At the heart of this site is an aspartate in an exposed loop, with two more aspartates close behind it in the sequence. Any binder that settles here must deal with that negative charge, and with the apolar residues scattered among the acids. The target is a peptidase inhibitor family I36 protein from Streptomyces, and the binder is an antibody Fv. Nothing here was measured in a laboratory: the structures and the binding outcomes are all computed predictions.

Target sequence: MTSIKIRTFAVALATIGATTLTASSAQAAQQGYDCDTGYVCFYSGPNGTGTRCAWLVDDPDWQGGNIQCNAFSVPRSIYNMGVAGYPDHIAYYQETDYVNRKGCTAPGQYGNLAGTYSIRSHKWHRSC

Starting binder, VH and VL: VH: EVQLQQSGAELVKPGASVKLSCTASGFTITNAEMHWVKQRPEQGLEWIGRIFPRSGFTKYDPKFQGKATITADTSSNSAYLQLSSLTSEDTAVYYCSREPRSEFLAYWGQGTLVTVSA VL: DIQMTQSPSSLSASLGGKVTITCKASQDIDGFLAWYQHKPGKGPRLLIHYADLLAPGIPSRFSGSGSGRDYSFSISNLEPEDIATYYCLQHDSGSTFGGGTKLEIK

A model of the two together, with the target as the first chain:
């Protein structure tokens, strides 16, 4: 266990191409977001609605194999439930193998994405 | 407890192929990237490649393209390294390793010695 | 194709002393750099990841630093169990190990 203590959320603002918020998990749940601790979740609809895809790890190709997100290429919202510690930021990319970064979220961030681009990969990072 | 159990030592002839296994316990390989690393006695460690078992996506060091094939079987919770057209340069210990979440190669198997001898 | 140049290739040092090992990448690797300890008959052991973060269970006498292309690793208060070969690994694009540093203790 890293030395993570119970803390008031430290808000790390990241530049994202859509409206996102950093708030408590209770506030995200009231807004309709559902994402398990430790995961990043992307949603096909705004405000945490639609089909949810959740990852604990990196994914170099969302369309590879039998993963459910291969039918859902333009996410409309995101919730980063990464726990404090490294890595806990999520970068997401338009192409496979982490090419053409479109945005990045800090742990605790949730909100709508622009809906104007497809995402093909994501990777956990130390920071944005 | 996380463990990676590798298959036993191999003695093989030049020109043959060999397939090494790495079976995981304490985690499911669909929640990891699985890596293979070569260690020759005097050349240190060389990264061969990786597989992302959830999707089957692979990436290889260019030196091992055509030589190595990495696969996974999620039903047996195992990753595999196949080496083809064996030569004396392929004599080495081969390690499998788990990367749980961009935490680098954090967990390692015990290694498998492959000896290529006429 | 990222190359890693690790120096020195071997070291000899006294118990209780300090050693420093360096790695230089052929391009900026954005801190995606780890350090491993390798002893015969065992798998490598992750010591440091993200250039400067101790892996779980690793004593604080191990440390790392650096950014861009230039990275350093140090062991202070050397103990007999530190006899090993040490490797850096870049993990920005694929992975590439450095050539290794064999540490002996006098």
């Amino acid at each position: 266990m890293t030395s993570i203590k119970i803390r008031t959320f430290a808000v790390a603002l990241a530049t994202i191409g859509a409206t996102t918020l950093t708030a408590s998990s209770a506030q995200a749940a009231q807004q309709g977001y559902d994402c398990d601790t430790g995961y990043v979740c992307f949603y096909s609809g705004p405000n945490g609605t639609g089909t949810r895809c959740a990852w604990l790890v990196d994914d170099p190709d969302w369309q590879g194999g039998n993963i459910q997100c291969n039918a859902f290429s333009v996410p409309r919202s995101i919730y980063n439930m990464g726990v404090a510690g490294y890595p806990d930021h999520i970068a997401y990319y338009q192409e496979t193998d982490y090419v053409n970064r479109k945005g990045c979220t800090a742990p605790g961030q949730y909100g709508n994405l622009a809906g104007t681009y497809s995402i093909r990969s994501h990777k956990w990072h130390r920071s944005c | 407890e996380v463990q990676l159990q590798q298959s036993g030592a191999e003695l093989v002839k030049p020109g043959a192929s060999v397939k090494l296994s790495c079976t995981a316990s304490g985690f499911t390989i669909t929640n990891a990237e699985m890596h293979w690393v070569k260690q020759r006695p005097e050349q240190g460690l060389e990264w061969i490649g990786r597989i992302f078992p959830r999707s089957g996506f692979t990436k290889y060091d260019p030196k091992f393209q055509g030589k190595a094939t990495i696969t996974a079987d999620t039903s047996s919770n195992s990753a595999y390294l196949q080496l083809s057209s064996l030569t004396s340069e392929d004599t080495a210990v081969y390690y499998c390793s788990r990367e749980p979440r961009s935490e680098f190669l954090a967990y390692w198997g015990q290694g498998t010695l492959v000896t290529v001898s006429a | 194709d990222i190359q890693m140049t690790q120096s020195p290739s071997s070291l000899s040092a006294s118990l209780g002393g300090k050693v420093t090992i360096t790695c230089k990448a052929s391009q900026d690797i954005d801190g995606f750099l780890a350090w491993y300890q390798h002893k015969p008959g065992k798998g490598p052991r992750l010591l440091i990841h993200y250039a400067d973060l101790l892996a779980p269970g690793i004593p604080s006498r191990f440390s790392g630093s650096g950014s861009g292309r230039d990275y350093s690793f140090s062991i202070s208060n050397l103990e007999p169990e530190d006899i090993a070969t040490y490797y850096c690994l870049q993990h920005d694009s694929g992975s590439t190990f450095g050539g290794g540093t064999k540490l002996e203790i006098k």

Residues are numbered sequentially along each chain as shown, not by an antibody numbering scheme. The central aspartate is target D58. In the starting model two acids of the binder, VH E33 and VH E99, lie close to it, while VH S102 hydrogen-bonds to it. VH F52 lies across V57, D58, D59 and P60, and VH F57 covers P60, D61 and D97. VH R50 and VH K59 form salt bridges with D97. VH R101 reaches V57 and W124. On the other side, VL D52 pairs with target R126, VL L53 and VL Y50 lie near Y86, P87 and R126, and VL F32 rests on H125. Each step below is compared with the working design, the best found up to that point.

The first step makes two substitutions, VH E33->F + VH S102->D, in CDR-H1 and CDR-H3. The pair comes out ahead in the prediction and becomes the working design. E33 had set its negative charge close to D58; F33 instead packs against D58 and P60. S102 gives up its hydrogen bonds to D58 and to the backbone of W124, and D102 packs on Y86. Removing one like charge beside D58 probably helps, but the two substitutions arrive together, so neither can be credited alone.

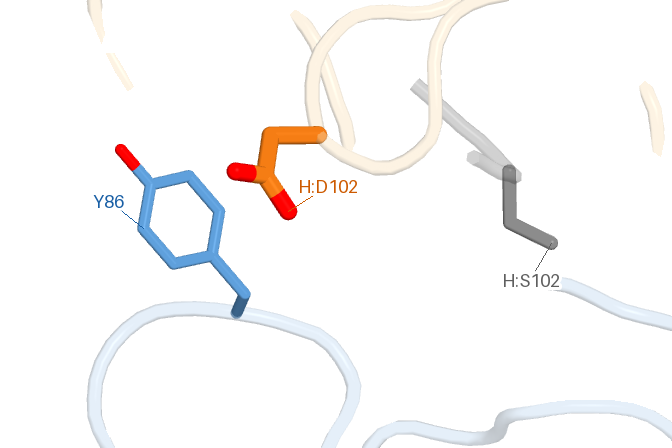
VH S102->D with target Y86; the old side chain is gray, the new one orange and the target's residues blue. In every panel, a dashed line is a polar contact in that particular model; the description keeps to bonds found in a majority of the models.

The next step is VL L53->F, in CDR-L2. It comes out behind in the prediction, and the working design keeps its leucine. In this model L53 makes only marginal contact with target G85 and R126, and F53 keeps no more than a marginal touch on R126. The larger aromatic ring finds no new surface to cover, which may be why the extra bulk brings no benefit.

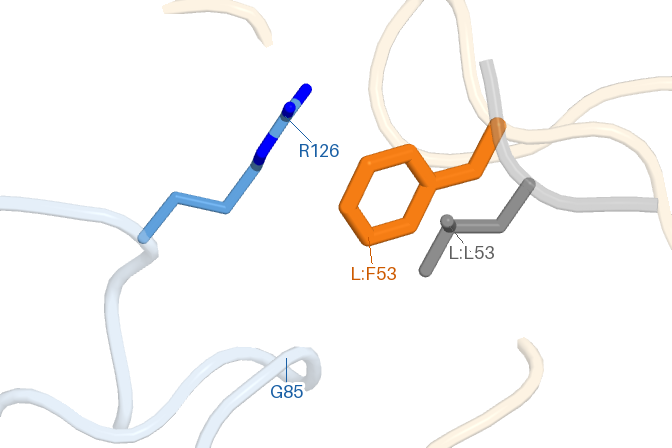
VL L53->F with target G85 and R126.

VH R101->W follows, in CDR-H3. In the prediction it comes out far behind, so R101 stays. The arginine's side chain hydrogen-bonds to the backbone of L56 and packs on L56, V57 and W124. With tryptophan, the model no longer settles on a dependable binding arrangement, so there are no new contacts to read. A likely reason is that tryptophan offers a broad apolar surface but lacks arginine's charge and most of its capacity for hydrogen bonds.

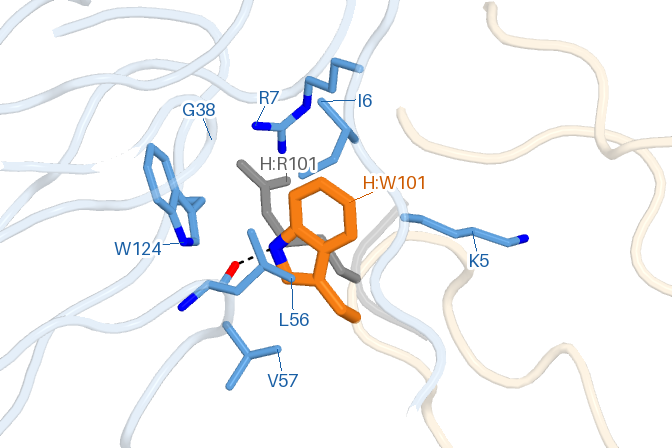
VH R101->W with target K5, I6, R7, G38, L56, V57 and W124.

The same position is tested with another aromatic, VH R101->F. This too comes out far behind in the prediction, and the arginine is kept. The contacts at stake are those of the previous step, and again no reliable placement emerges for the variant. Phenylalanine's side chain cannot hydrogen-bond at all, so the polar part of arginine's role presumably goes unfilled.

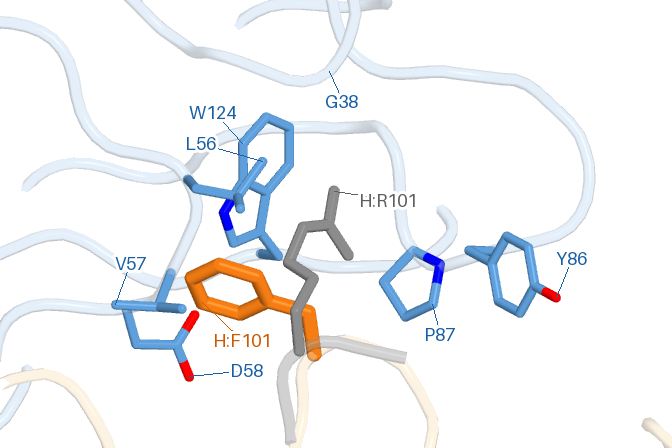
VH R101->F, laid onto the earlier design's pose, with target G38, L56, V57, D58, Y86, P87 and W124.

In CDR-H2, the step VH S55->Y replaces a small polar residue with a large aromatic one. The result falls far behind in the prediction, and S55 remains. The serine sits against target G64, and the tyrosine variant has no trustworthy predicted pose. Size is the plainest suspect: a small side chain fits beside that glycine, and a bulky ring may not.

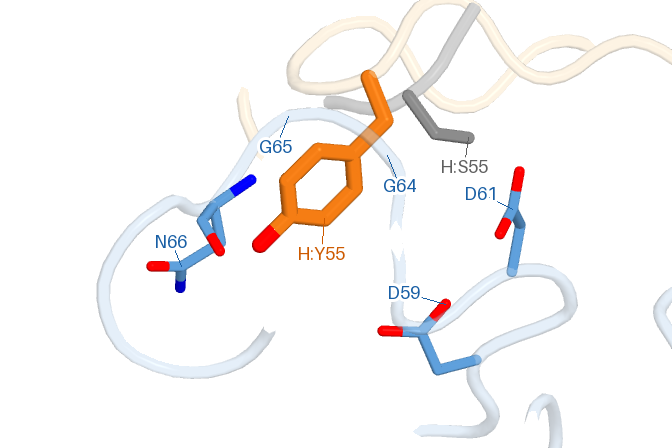
VH S55->Y, laid onto the earlier design's pose, with target D59, D61, G64, G65 and N66.

Also in CDR-H2, VH F52->H exchanges one ring for a smaller, more polar one. It comes out far ahead in the prediction and is carried forward. F52 had packed on V57, D59 and P60. H52 keeps D59 and P60, gives up V57, and adds a hydrogen bond from its side chain to the backbone of D58. Nearby, VH N31 now packs on L56, VH R54 hydrogen-bonds to the backbone of A54, and S55 also meets D61, while F57 loses its contact with T96. A ring that can both pack and hydrogen-bond plausibly suits this polar loop better than a purely apolar one.

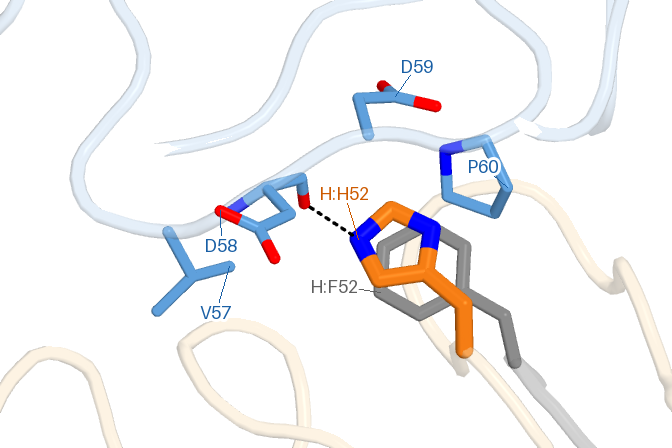
VH F52->H with target V57, D58, D59 and P60.

The light chain is next, with VL Y50->G in CDR-L2. This substitution comes out ahead in the prediction, and G50 joins the working design. The tyrosine had packed on Y86 and P87, and that packing disappears. Its hydrogen bond to R126 survives, because it is made by the binder's backbone and needs no side chain. Elsewhere, R101 gains a hydrogen bond to the backbone of V83 and packs on P87, while R54 leaves I67. The contacts show both losses and gains, and do not settle why the balance is favorable.

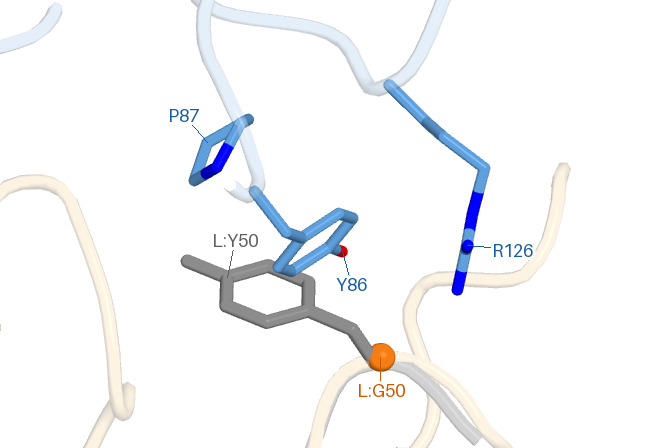
VL Y50->G with target Y86, P87 and R126.

A paired step comes next, VH P100->T + VL G50->Y, joining a CDR-H3 substitution to the return of the tyrosine. The prediction puts it level with the working design, which therefore stays unchanged. P100 grazes V57, and T100 does the same. Y50 packs on P87 again and keeps the backbone hydrogen bond to R126. The restored packing brings no net advantage in this pairing, though a small effect of one substitution could be hiding an opposite effect of the other.

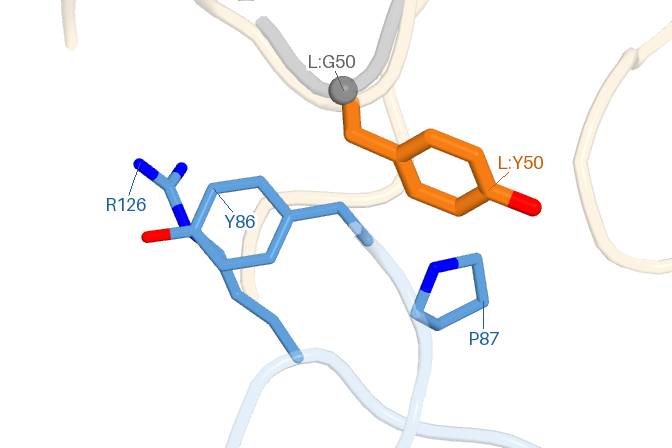
VL G50->Y with target Y86, P87 and R126.

VL L53->D returns to the leucine of CDR-L2. Here the prediction comes out far behind, and L53 is retained. By this stage the leucine packs on Y86, whereas the aspartate variant yields no dependable pose. An acid might look attractive with R126 nearby, but VL D52 already forms a salt bridge there. Putting a charge where an apolar side chain meets an aromatic ring is the probable fault.

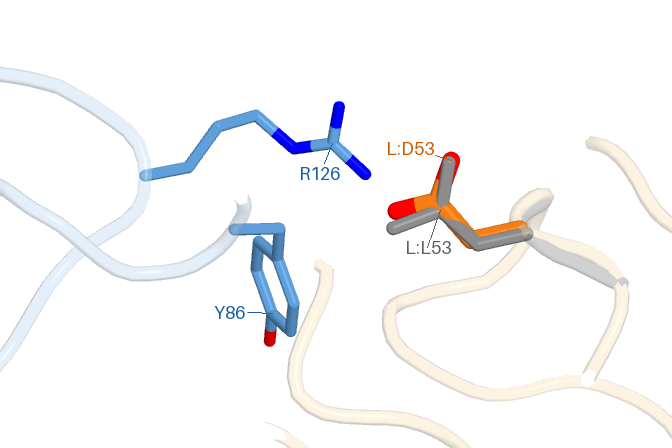
VL L53->D, laid onto the earlier design's pose, with target Y86 and R126.

Another light-chain pair, VL G31->L + VL G50->Y, adds bulk in CDR-L1 and CDR-L2. Together they come out behind in the prediction, and both glycines stay. G31 had only brushed Y86; L31 packs on R126, as does Y50, which also covers P87 and keeps its backbone hydrogen bond to R126. In exchange, L53 loses Y86, and R101 shifts its hydrogen bond from the backbone of V83 to that of L56, trading P87 for L56. R54 regains I67. The added bulk may cost more in displaced contacts than it supplies, but the pair cannot be divided.

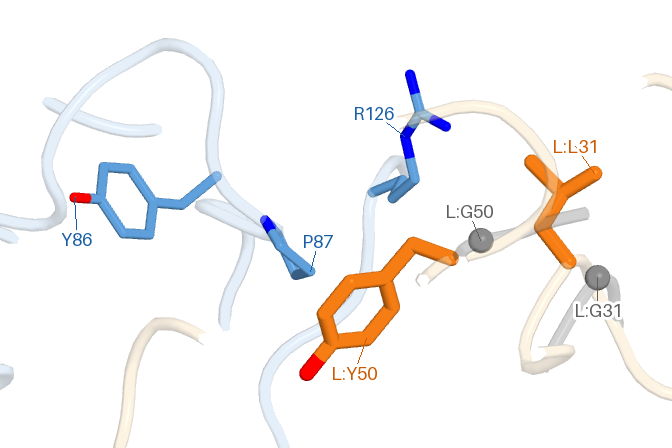
VL G31->L + VL G50->Y with target Y86, P87 and R126.

VH R101->K keeps the positive charge in CDR-H3 but changes the group that carries it. Even so, it comes out far behind in the prediction, and R101 stays in the working design. The arginine now hydrogen-bonds through its side chain to the backbone of V83 and P87, and packs on P87 and W124. The lysine model gives no reliable arrangement. Charge alone seems insufficient; lysine's smaller polar group offers fewer ways to hydrogen-bond.

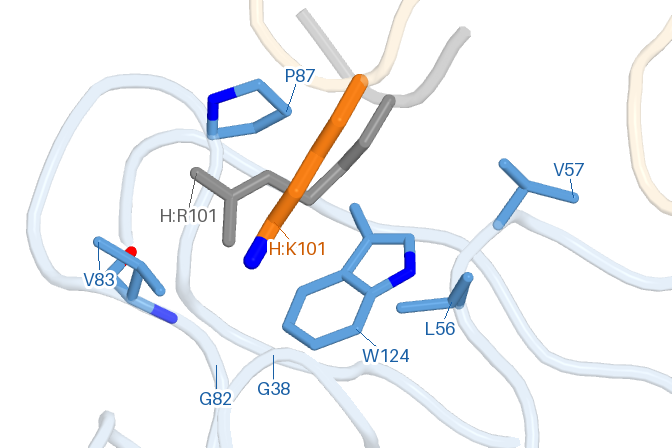
VH R101->K, laid onto the earlier design's pose, with target G38, L56, V57, G82, V83, P87 and W124.

In CDR-H1, VH N31->I places a branched apolar side chain opposite target L56. The prediction has it coming out behind, so N31 remains. Both residues pack on L56, so the direct contact scarcely changes. R101, however, gains V57 and loses its hydrogen bond to the backbone of V83. That lost bond may contribute to the result, although the contacts offer no complete explanation.

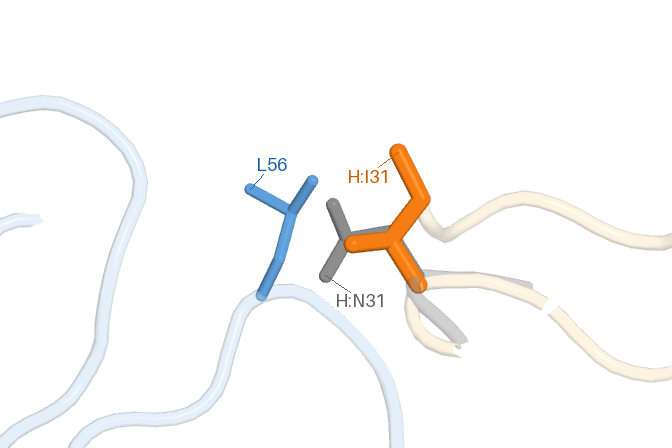
VH N31->I with target L56.

The step VH F57->Y + VH P100->T pairs a CDR-H2 substitution with one in CDR-H3. It comes out far behind in the prediction, and neither is adopted. Y57 packs on P60, D61 and D97 just as F57 does. T100 loses the faint contact with V57, and R54 gains I67. Nothing in these contacts accounts for so large a drop, and the two effects remain entangled.

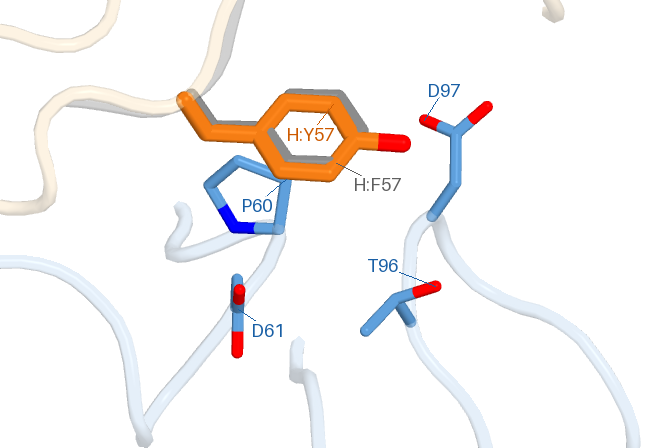
VH F57->Y with target P60, D61, T96 and D97.

Two rings of CDR-H2 change together in VH H52->Y + VH F57->Y. Again the outcome is far behind in the prediction, and both original residues stay. H52 supplies the side-chain hydrogen bond to the backbone of D58 and packs on D59 and P60; F57 covers P60, D61 and D97. The double variant has no dependable pose. Tyrosine's greater size at position 52 may be part of the trouble, but the pair does not reveal which substitution matters more.

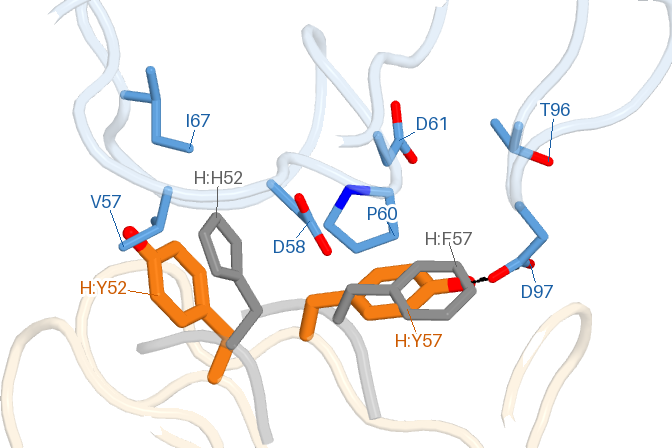
VH H52->Y + VH F57->Y with target V57, D58, P60, D61, I67, T96 and D97.

VH F57->L tests position 57 alone, keeping it apolar but removing the ring. It comes out far behind in the prediction, and F57 is kept. The phenylalanine's packing on P60, D61 and D97 has no readable replacement, since the leucine variant lacks a trustworthy pose. Leucine is smaller and not aromatic, so it probably covers this patch less well.

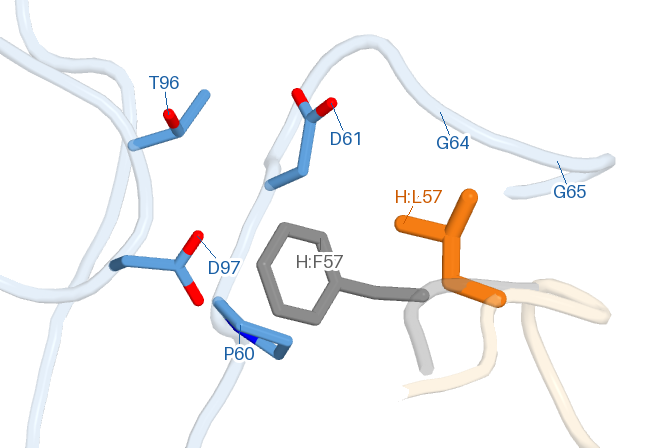
VH F57->L, laid onto the earlier design's pose, with target P60, D61, G64, G65, T96 and D97.

That was the last step. The best design overall is the one carrying VH E33->F, VH S102->D, VH F52->H and VL Y50->G, and it comes out far ahead of the starting binder in the prediction.

Best design, VH and VL: VH: EVQLQQSGAELVKPGASVKLSCTASGFTITNAFMHWVKQRPEQGLEWIGRIHPRSGFTKYDPKFQGKATITADTSSNSAYLQLSSLTSEDTAVYYCSREPRDEFLAYWGQGTLVTVSA VL: DIQMTQSPSSLSASLGGKVTITCKASQDIDGFLAWYQHKPGKGPRLLIHGADLLAPGIPSRFSGSGSGRDYSFSISNLEPEDIATYYCLQHDSGSTFGGGTKLEIK

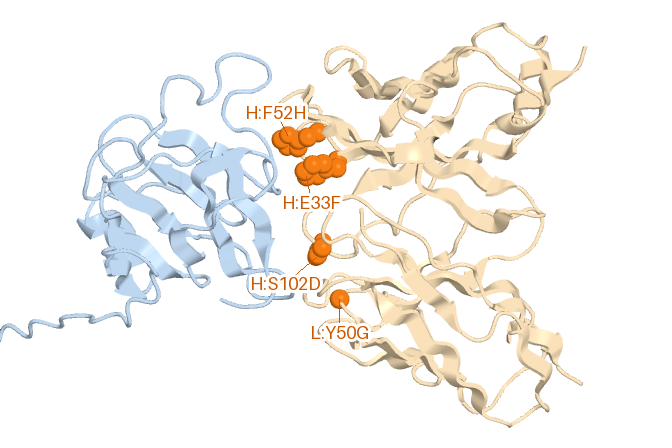
The whole final complex, target pale blue and binder pale orange, with the side chains that differ from the start as orange spheres.

What does this target want from a binder? Around the acidic loop, the predictions favor side chains that pack without adding negative charge. At VH 33, phenylalanine against D58 and P60 belongs to a favorable pair, though its own share is unproven. At VH 52 the evidence is cleaner: histidine, which packs and hydrogen-bonds to the backbone of D58, is preferred to phenylalanine. VH 57 calls for phenylalanine over P60, D61 and D97; leucine fares far worse, and tyrosine does so in both pairs that include it. VH 55 should stay small beside G64, and VH K59 supplies a positive charge for D97.

VH 101 is the most demanding position tested. Arginine is strongly favored there over tryptophan, phenylalanine and lysine, which points to a need for its charge, reach and hydrogen bonding together. Asparagine is preferred to isoleucine at VH 31.

On the light chain, VL D52 answers the positive charge of R126, and VL D30 and VL D92 meet H125 and K123. VL 53 favors leucine near Y86, with phenylalanine worse and aspartate much worse. Glycine suits VL 50, where the backbone makes the key hydrogen bond; tyrosine's return brings no gain in either pair that tests it. What to avoid, then, is bulk beside G64, a charge in place of the leucine near Y86, and any replacement of the arginine that keeps only part of its chemistry.